Mutations in a minibinder designed against AcpA

The target was the bacterial protein AcpA.

Target sequence: MEGDDILAQLTRIVAGILDADSLELREETVARDVPGWDSLSNVQILLAIEKHFRVRFTTREIRGLENVGAICALLRARREGQAR

Starting binder sequence: SYLEIDGNILRAYVEEPSEVNLGEIVTAFFEFDLDTGELRVEYTLRGEHHTAHENVPIYAEFLARMVEEGETPEEVLEVLGPMARALAQRLARQ

The predicted pose of the binder on its target:
């Protein structure tokens, strides 16, 4: 845990997939406001997030995600539930 | 709209419920080999039939996972439909 929070890690993942030079994600950011984040890249982004954080999303969870903050909240809940 | 799975082949028919502006895809048929990632899309744009072939194993893998997890055909189509529309629109531009 090298001092990065979830939002910073999401930003790097999304920027890498979208090939964005200076992307800044906020919790209120919605995908439609991010250039290149469409239905196709959304799958790539979600799979990369799953791989990075070692979590798994269902269709039901995906449909409930309104913004980046919702992704962060889901990841935080999964991290707390995975305390070994 | 409907979805069928026969072995490793996913077949889906996606229908837009309303008429839209020039250039919008009205219907699309998908034949997806979930094992190889090969996708065939047939769509109608302004009355003209089009066929496209793509190799998209990342999307095949994701869809196969949804099916394996027991997602309903309706739930799979809710994810596939927007993906299919975006793909068809990208193909129709060039």
């Amino acid at each position: 845990m090298e001092g990065d929070d979830i939002l910073a890690q999401l930003t790097r993942i999304v920027a890498g997939i979208l090939d964005a030079d200076s992307l800044e994600l906020r919790e209120e950011t919605v995908a439609r406001d991010v250039p290149g984040w469409d239905s196709l890249s959304n799958v790539q982004i979600l799979l990369a997030i799953e791989k990075h954080f070692r979590v798994r999303f269902t269709t039901r969870e995906i449909r409930g995600l309104e913004n980046v903050g919702a992704i962060c909240a889901l990841l935080r809940a999964r991290r707390e539930g995975q305390a070994r | 709209s409907y979805l069928e799975i026969d072995g490793n082949i996913l077949r889906a028919y996606v229908e837009e419920p309303s008429e839209v502006n020039l250039g919008e895809i009205v219907t699309a048929f998908f034949e997806f080999d979930l094992d190889t990632g090969e996708l065939r899309v047939e769509y109608t744009l302004r009355g003209e039939h089009h066929t496209a072939h793509e190799n998209v194993p990342i999307y095949a893998e994701f869809l196969a996972r949804m099916v394996e997890e027991g997602e309903t055909p309706e739930e799979v189509l809710e994810v596939l439909g927007p993906m299919a529309r975006a793909l068809a629109q990208r193909l129709a531009r060039q």

All structures and effects described here were computed by a predictive model, not measured, and real binding may differ.

With aspartate in place of Tyr59, the binder was predicted to fall far short of the starting design. Tyr59, in the binder's first helix, had packed against target Leu40 and Val43 and hydrogen-bonded to the Leu40 backbone. The mutant could not be placed reliably, probably because a short, charged side chain suited this nonpolar patch poorly.

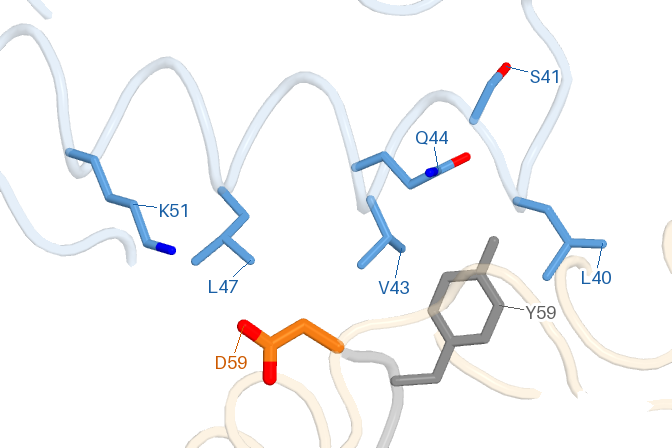
Aspartate in place of Tyr59 near target Leu40 and Val43, with the old side chain gray, the new one orange and the target's residues blue. Dashes in these pictures mark polar contacts in a single prediction; some don't hold up in repeat predictions, and the text doesn't count them.

Owing to glutamine in place of Met66 and serine in place of Met83, the modelled complex weakened greatly. Met66 had rested on target Thr59, and Met83, in the second helix, on Ser39, Leu40 and Val43. Both mutations exchanged nonpolar bulk for polar groups, and either could have explained the uncertain binding position.

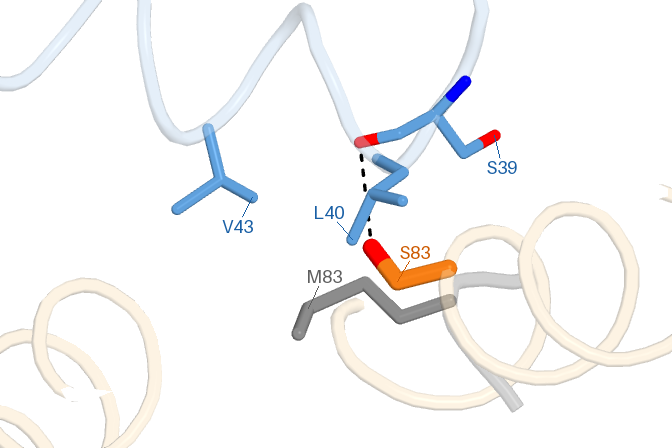
Serine in place of Met83, with target Ser39, Leu40 and Val43.

Taking on methionine in place of Arg65 brought a large predicted loss of binding. From the first helix, Arg65 had formed a salt bridge with target Glu50 and a hydrogen bond to the Phe57 backbone, and had packed against Arg56 despite their like charges. Methionine could supply neither polar bond, which may explain why no dependable arrangement emerged.

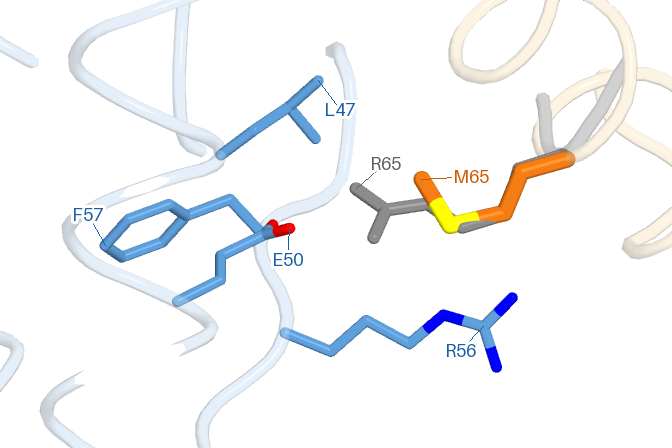
Methionine in place of Arg65, overlaid on the earlier design's pose, near target Glu50, Arg56 and Phe57.

With glutamate in place of Arg65 and tryptophan in place of Met66, the binder appeared in the model to underperform the current lead, still the starting design, by a wide margin. Its position became uncertain. Glutamate might have repelled target Glu50, and tryptophan might have crowded Thr59, but the effects could not be separated.

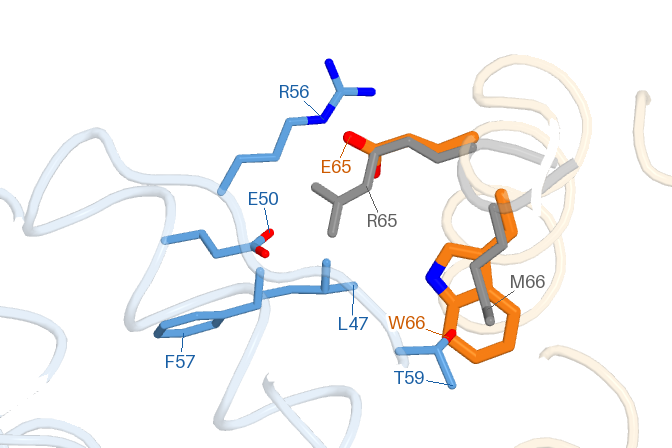
Glutamate and tryptophan in place of Arg65 and Met66, overlaid on the earlier design's pose, near target Glu50, Arg56 and Thr59.

Owing to arginine in place of Glu75 and lysine in place of Pro82, both in the second helix, the predicted complex weakened. Glu75 had formed a salt bridge with target Arg63, while Pro82 had only grazed Ser39. The binder settled differently, and neither new residue kept a steady contact. Added positive charge may have suited a surface bearing Arg60 and Arg63 poorly.

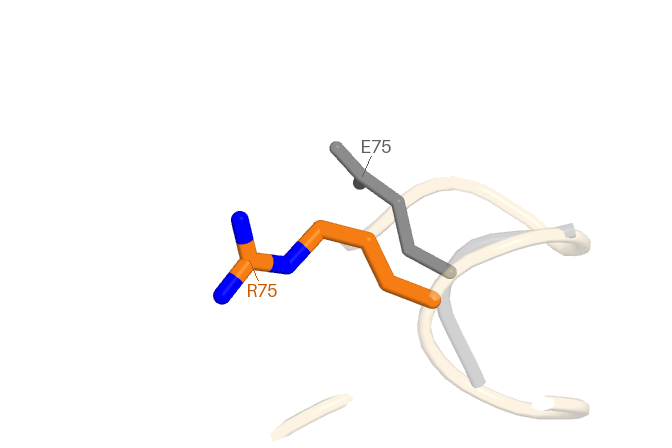
Arginine in place of Glu75, with the old binder overlaid on the new pose and no target residue near enough to draw.

Adopting methionine in place of Arg65 and tryptophan in place of Glu71 led to a steep loss of computed binding. Glu71, in the loop between the helices, had only brushed target Thr59 and Arg60. The mutant had no trustworthy placement, but methionine alone had already done this, so little was learned about tryptophan.

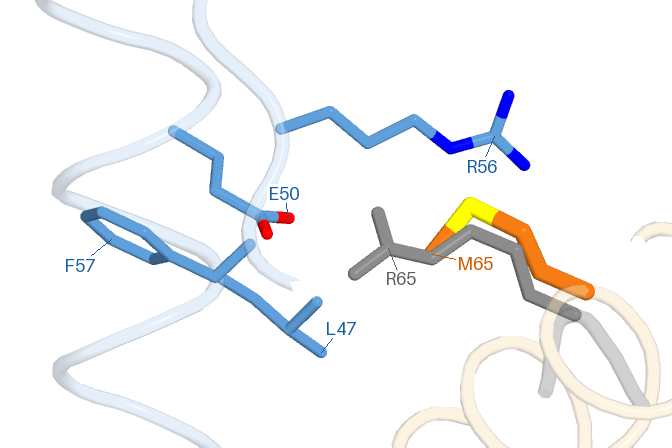
Methionine in place of Arg65, overlaid on the earlier design's pose, beside target Leu47, Glu50 and Arg56.

With asparagine in place of Glu75, the binder was expected to roughly match the current lead. The neutral amide packed against target Arg63, which lost its salt bridges to both this position and binder Glu78, while binder Arg65 gained contact with target Thr59. Those bridges seemed dispensable, and the lead was unchanged.

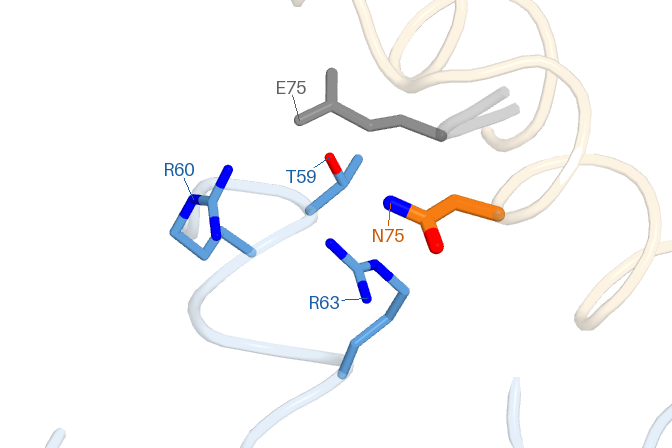
Asparagine in place of Glu75, with target Thr59, Arg60 and Arg63.

After the introduction of aspartate in place of Glu71, the modelled complex stayed about as strong as before. Where glutamate had made only glancing contact, aspartate hydrogen-bonded to target Thr59 and formed a salt bridge with Arg60. Binder Phe62 and Arg65 also reached target Thr59. The extra contacts brought no clear advantage, and the mutation was not kept.

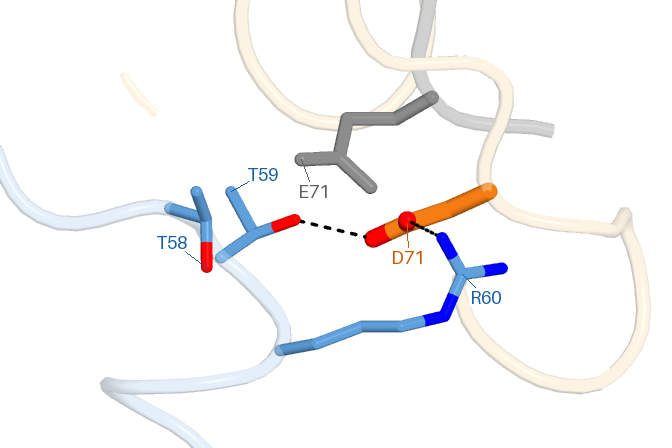
Aspartate in place of Glu71, with target Thr58, Thr59 and Arg60.

For tryptophan in place of Arg65, the predicted result was a severe loss of binding, with no reliable position on the target. Like methionine and glutamate, tryptophan lacked the positive charge to pair with target Glu50, and its bulk apparently did not compensate.

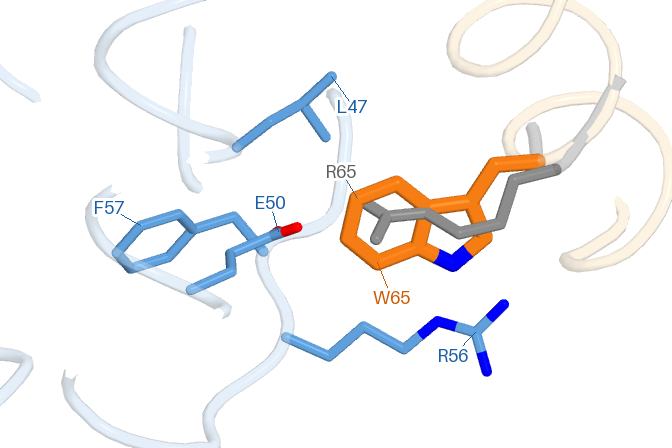
Tryptophan in place of Arg65, overlaid on the earlier design's pose, near target Glu50, Arg56 and Phe57.

With tyrosine in place of Glu69 and alanine in place of Val79, the binder was predicted to trail the current lead by far. Glu69, in the first helix, had formed a salt bridge with target Arg56, whereas Val79, in the second, had scarcely met Thr59. The complex became ill-defined, perhaps through loss of the acid, although the smaller alanine could also have loosened the binder's own packing.

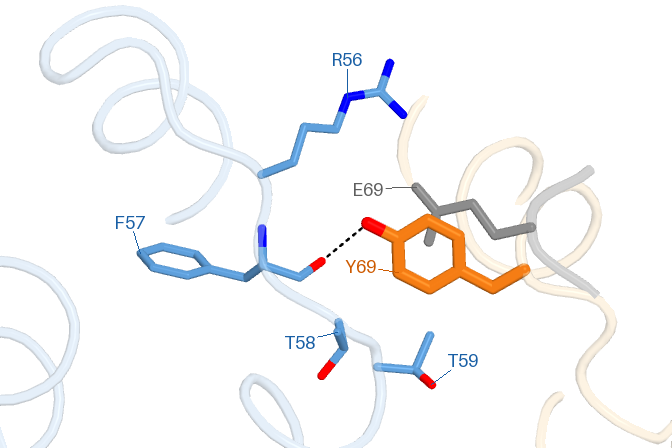
Tyrosine in place of Glu69, with target Arg56, Thr58 and Thr59.

Owing to arginine in place of His49 and tyrosine in place of Phe62, the computed complex strengthened. Position 49, on a strand, made no steady target contact in either form. In the first helix, Tyr62 kept phenylalanine's packing on target Val43 and Ile62 but exchanged Leu47 for Thr59, and binder Glu71 came to rest on target Arg60. A hydroxyl-bearing ring plausibly suited this partly polar site, although it was not tested alone. This mutant became the current lead.

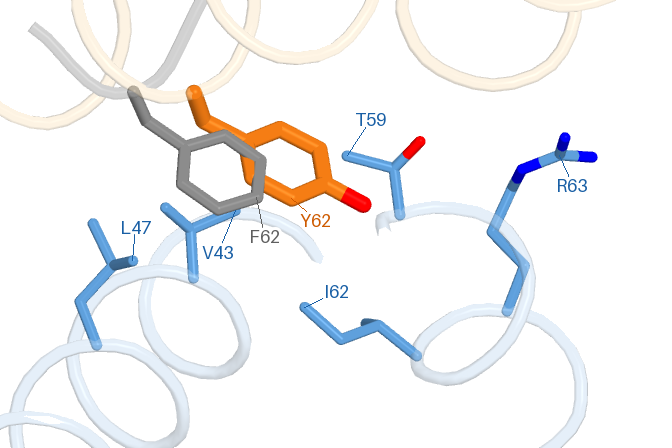
Tyrosine in place of Phe62, with target Val43, Leu47, Thr59 and Ile62.

Taking on glutamate in place of Leu3 and aspartate in place of Pro82 gave a large improvement in predicted binding. Position 3, on the first strand, had no steady target contact before or after, and Asp82 skimmed target Ser39 much as proline had. These contacts did not explain the gain, though removing a proline may have steadied the second helix. Both mutations were carried forward.

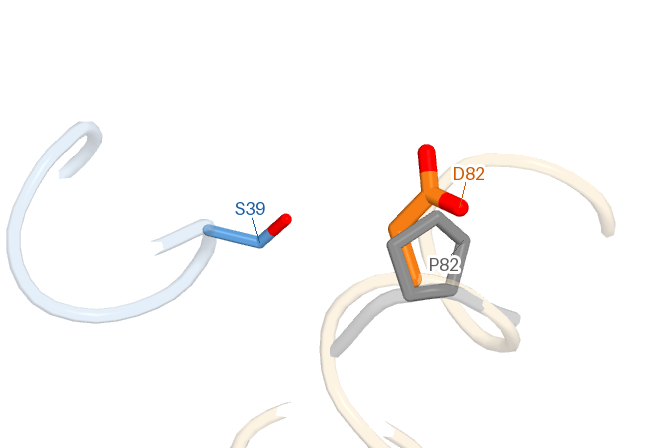
Aspartate in place of Pro82, beside target Ser39.

With tyrosine in place of Asp82 and leucine in place of Met83, the binder appeared in the model to fall well below the current lead. Position 82 still only grazed target Ser39, and leucine packed on Leu40 as methionine had. Elsewhere, binder Tyr59 gained target Gln44, while binder Glu75 and Glu78 lost their contacts with target Arg63. The local contacts offered little explanation for so large a decline.

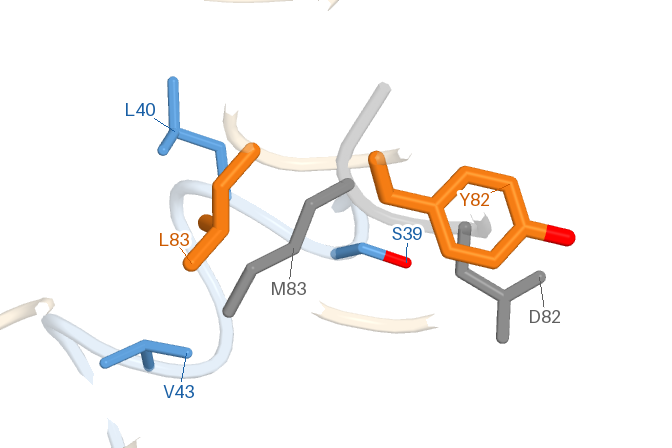
Tyrosine and leucine in place of Asp82 and Met83, with target Ser39, Leu40 and Val43.

Owing to leucine in place of Glu69 and tyrosine in place of Glu71, the predicted complex weakened sharply. In the current lead, both glutamates hydrogen-bonded to target Thr59, Glu69 paired with Arg56, and Glu71 paired with Arg63 and bonded to the Arg60 backbone. The replacements still packed on Thr59, but of these polar links only a backbone hydrogen bond from Leu69 to Thr59 remained. Packing apparently could not replace this polar network.

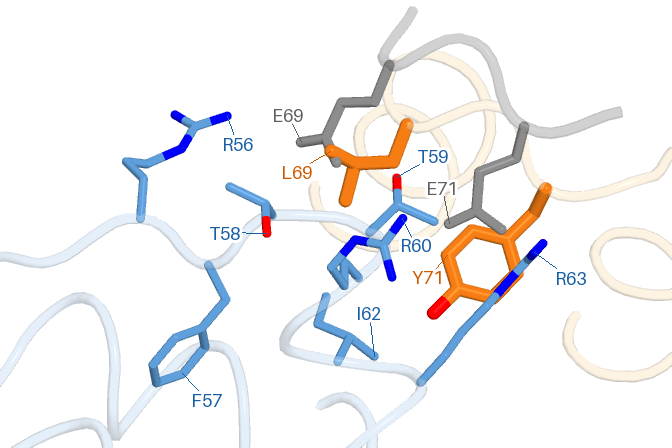
Leucine and tyrosine in place of Glu69 and Glu71, with target Arg56, Thr59, Arg60 and Arg63.

Adopting glutamate in place of Tyr62 and aspartate in place of Glu69 resulted in a heavy loss of computed binding. Glu62 still touched target Val43 but no longer Thr59 or Ile62. Asp69 kept the hydrogen bonds to Thr59 but lost Arg56 and Thr58, and binder Glu71 lost its hydrogen bonds to target Thr59 and Arg60. Both the missing ring and the shorter acid may have contributed.

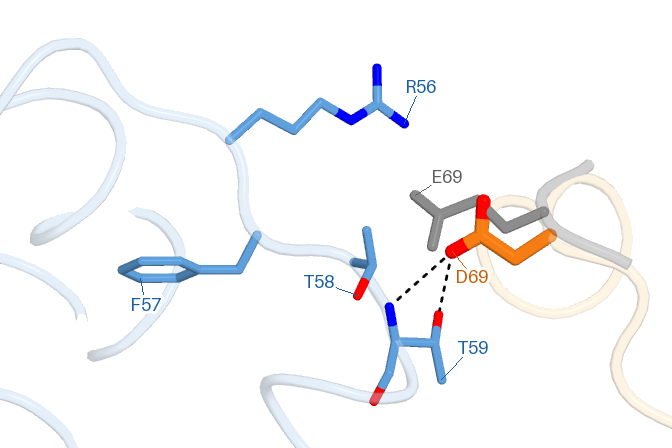
Aspartate in place of Glu69, with target Arg56, Thr58 and Thr59.

With methionine in place of Arg65 and serine in place of Met83, the binder was expected to underperform the current lead greatly. Met65 retained packing on target Thr59 but lost Glu50, Arg56 and Phe57. Ser83 still touched target Leu40 and added hydrogen bonds to Ser39, which apparently did not make up the deficit.

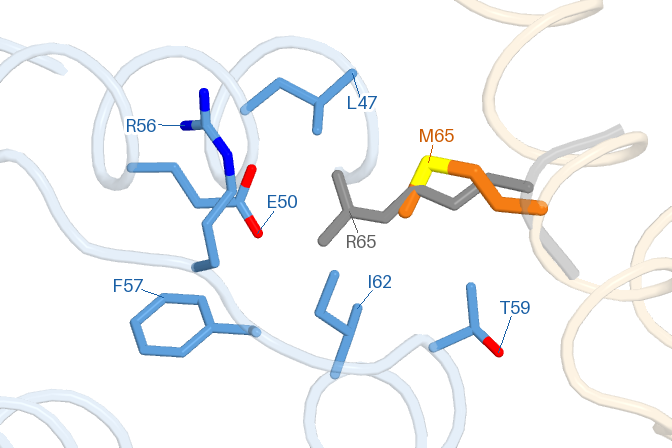
Methionine in place of Arg65, with target Glu50, Arg56, Phe57 and Thr59.

Owing to serine in place of Gly81, the modelled complex strengthened. Neither residue made steady target contact from this site in the second helix. Binder Phe30 gained packing on target Leu40, while binder Ile58 left target Gln44 and Leu47, and binder Arg65 left target Thr59. The benefit was presumably indirect, perhaps from a helix less flexible without glycine. This mutant became the current lead.

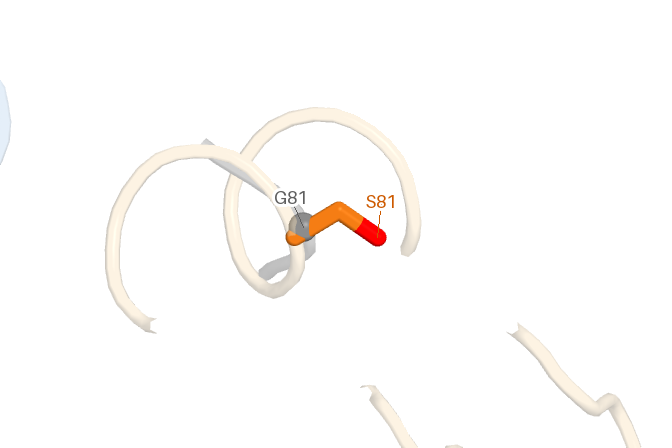
Serine in place of Gly81, with no target residue near enough to draw.

Taking on tyrosine in place of Glu61 and aspartate in place of Glu69 produced a large predicted loss of binding. Tyr61, in the first helix, packed on target Leu47, which glutamate had only brushed. Asp69 kept the hydrogen bonds to target Thr59 and gained a salt bridge with Arg56, but stopped packing on Thr58 and Thr59. Binder Ile58 regained its contacts, while binder Phe30 left target Leu40. The lost packing may have outweighed the gains, but neither mutation was isolated.

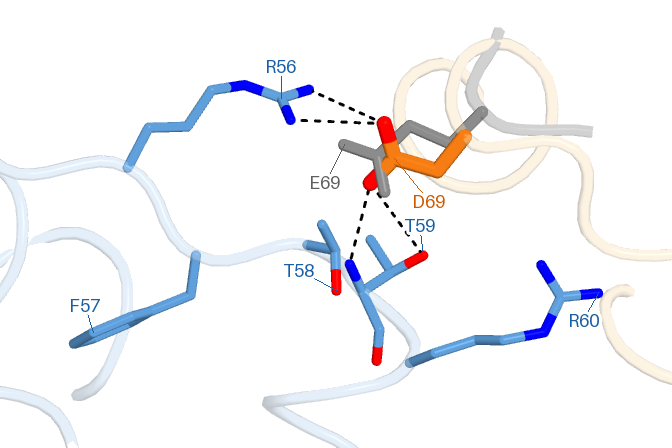
Aspartate in place of Glu69, with target Arg56, Thr58, Thr59 and Arg60.

The best design therefore carried Glu3, Arg49, Tyr62, Ser81 and Asp82. It was predicted to bind far better than the starting design, through a confidently modelled interface.

Final binder sequence: SYEEIDGNILRAYVEEPSEVNLGEIVTAFFEFDLDTGELRVEYTLRGERHTAHENVPIYAEYLARMVEEGETPEEVLEVLSDMARALAQRLARQ

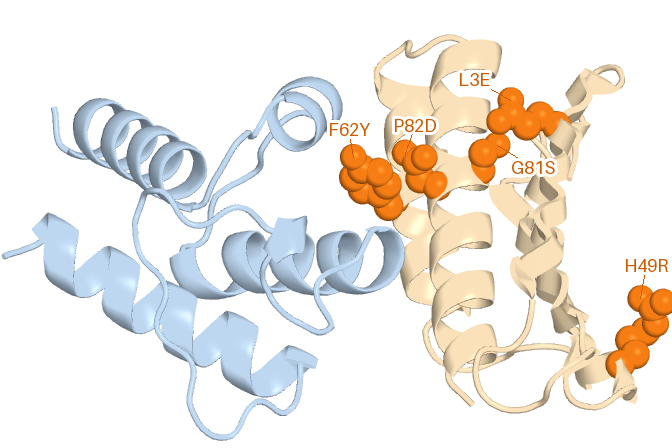
The final complex, with the target pale blue, the binder pale orange and side chains that differ from the start as orange spheres.

The predictions favored a binder that covered the target's nonpolar patch with large side chains. Binder Phe30, Tyr59, Met83, Ala86 and Arg90 surrounded target Leu40, with Arg90 also pairing with Asp38. Binder Tyr62 spanned target Val43, Thr59 and Ile62, and binder Met66 lay against Thr59 and Arg63. Mutants with an acid at binder position 59 or 62, or serine at 83, all fared poorly, although only Asp59 was tested alone.

Beside this patch, the predictions favored specific polar partners. The clearest was arginine at binder position 65, reaching target Glu50 and the Phe57 backbone, where every replacement accompanied a large loss. Glutamate was preferred at 69, against target Thr58 and Thr59, though its alternatives were tried only in pairs. An acid at 71 suited target Thr59, Arg60 and Arg63, while position 75 tolerated a neutral amide. Stripping the acids from 69 and 71, or adding positive charge at both 75 and 82, was disfavored. Finally, the improved mutants lacking Pro82 and then Gly81 suggested that a well-formed second helix was worth seeking, whereas extra contacts alone did not ensure better predicted binding.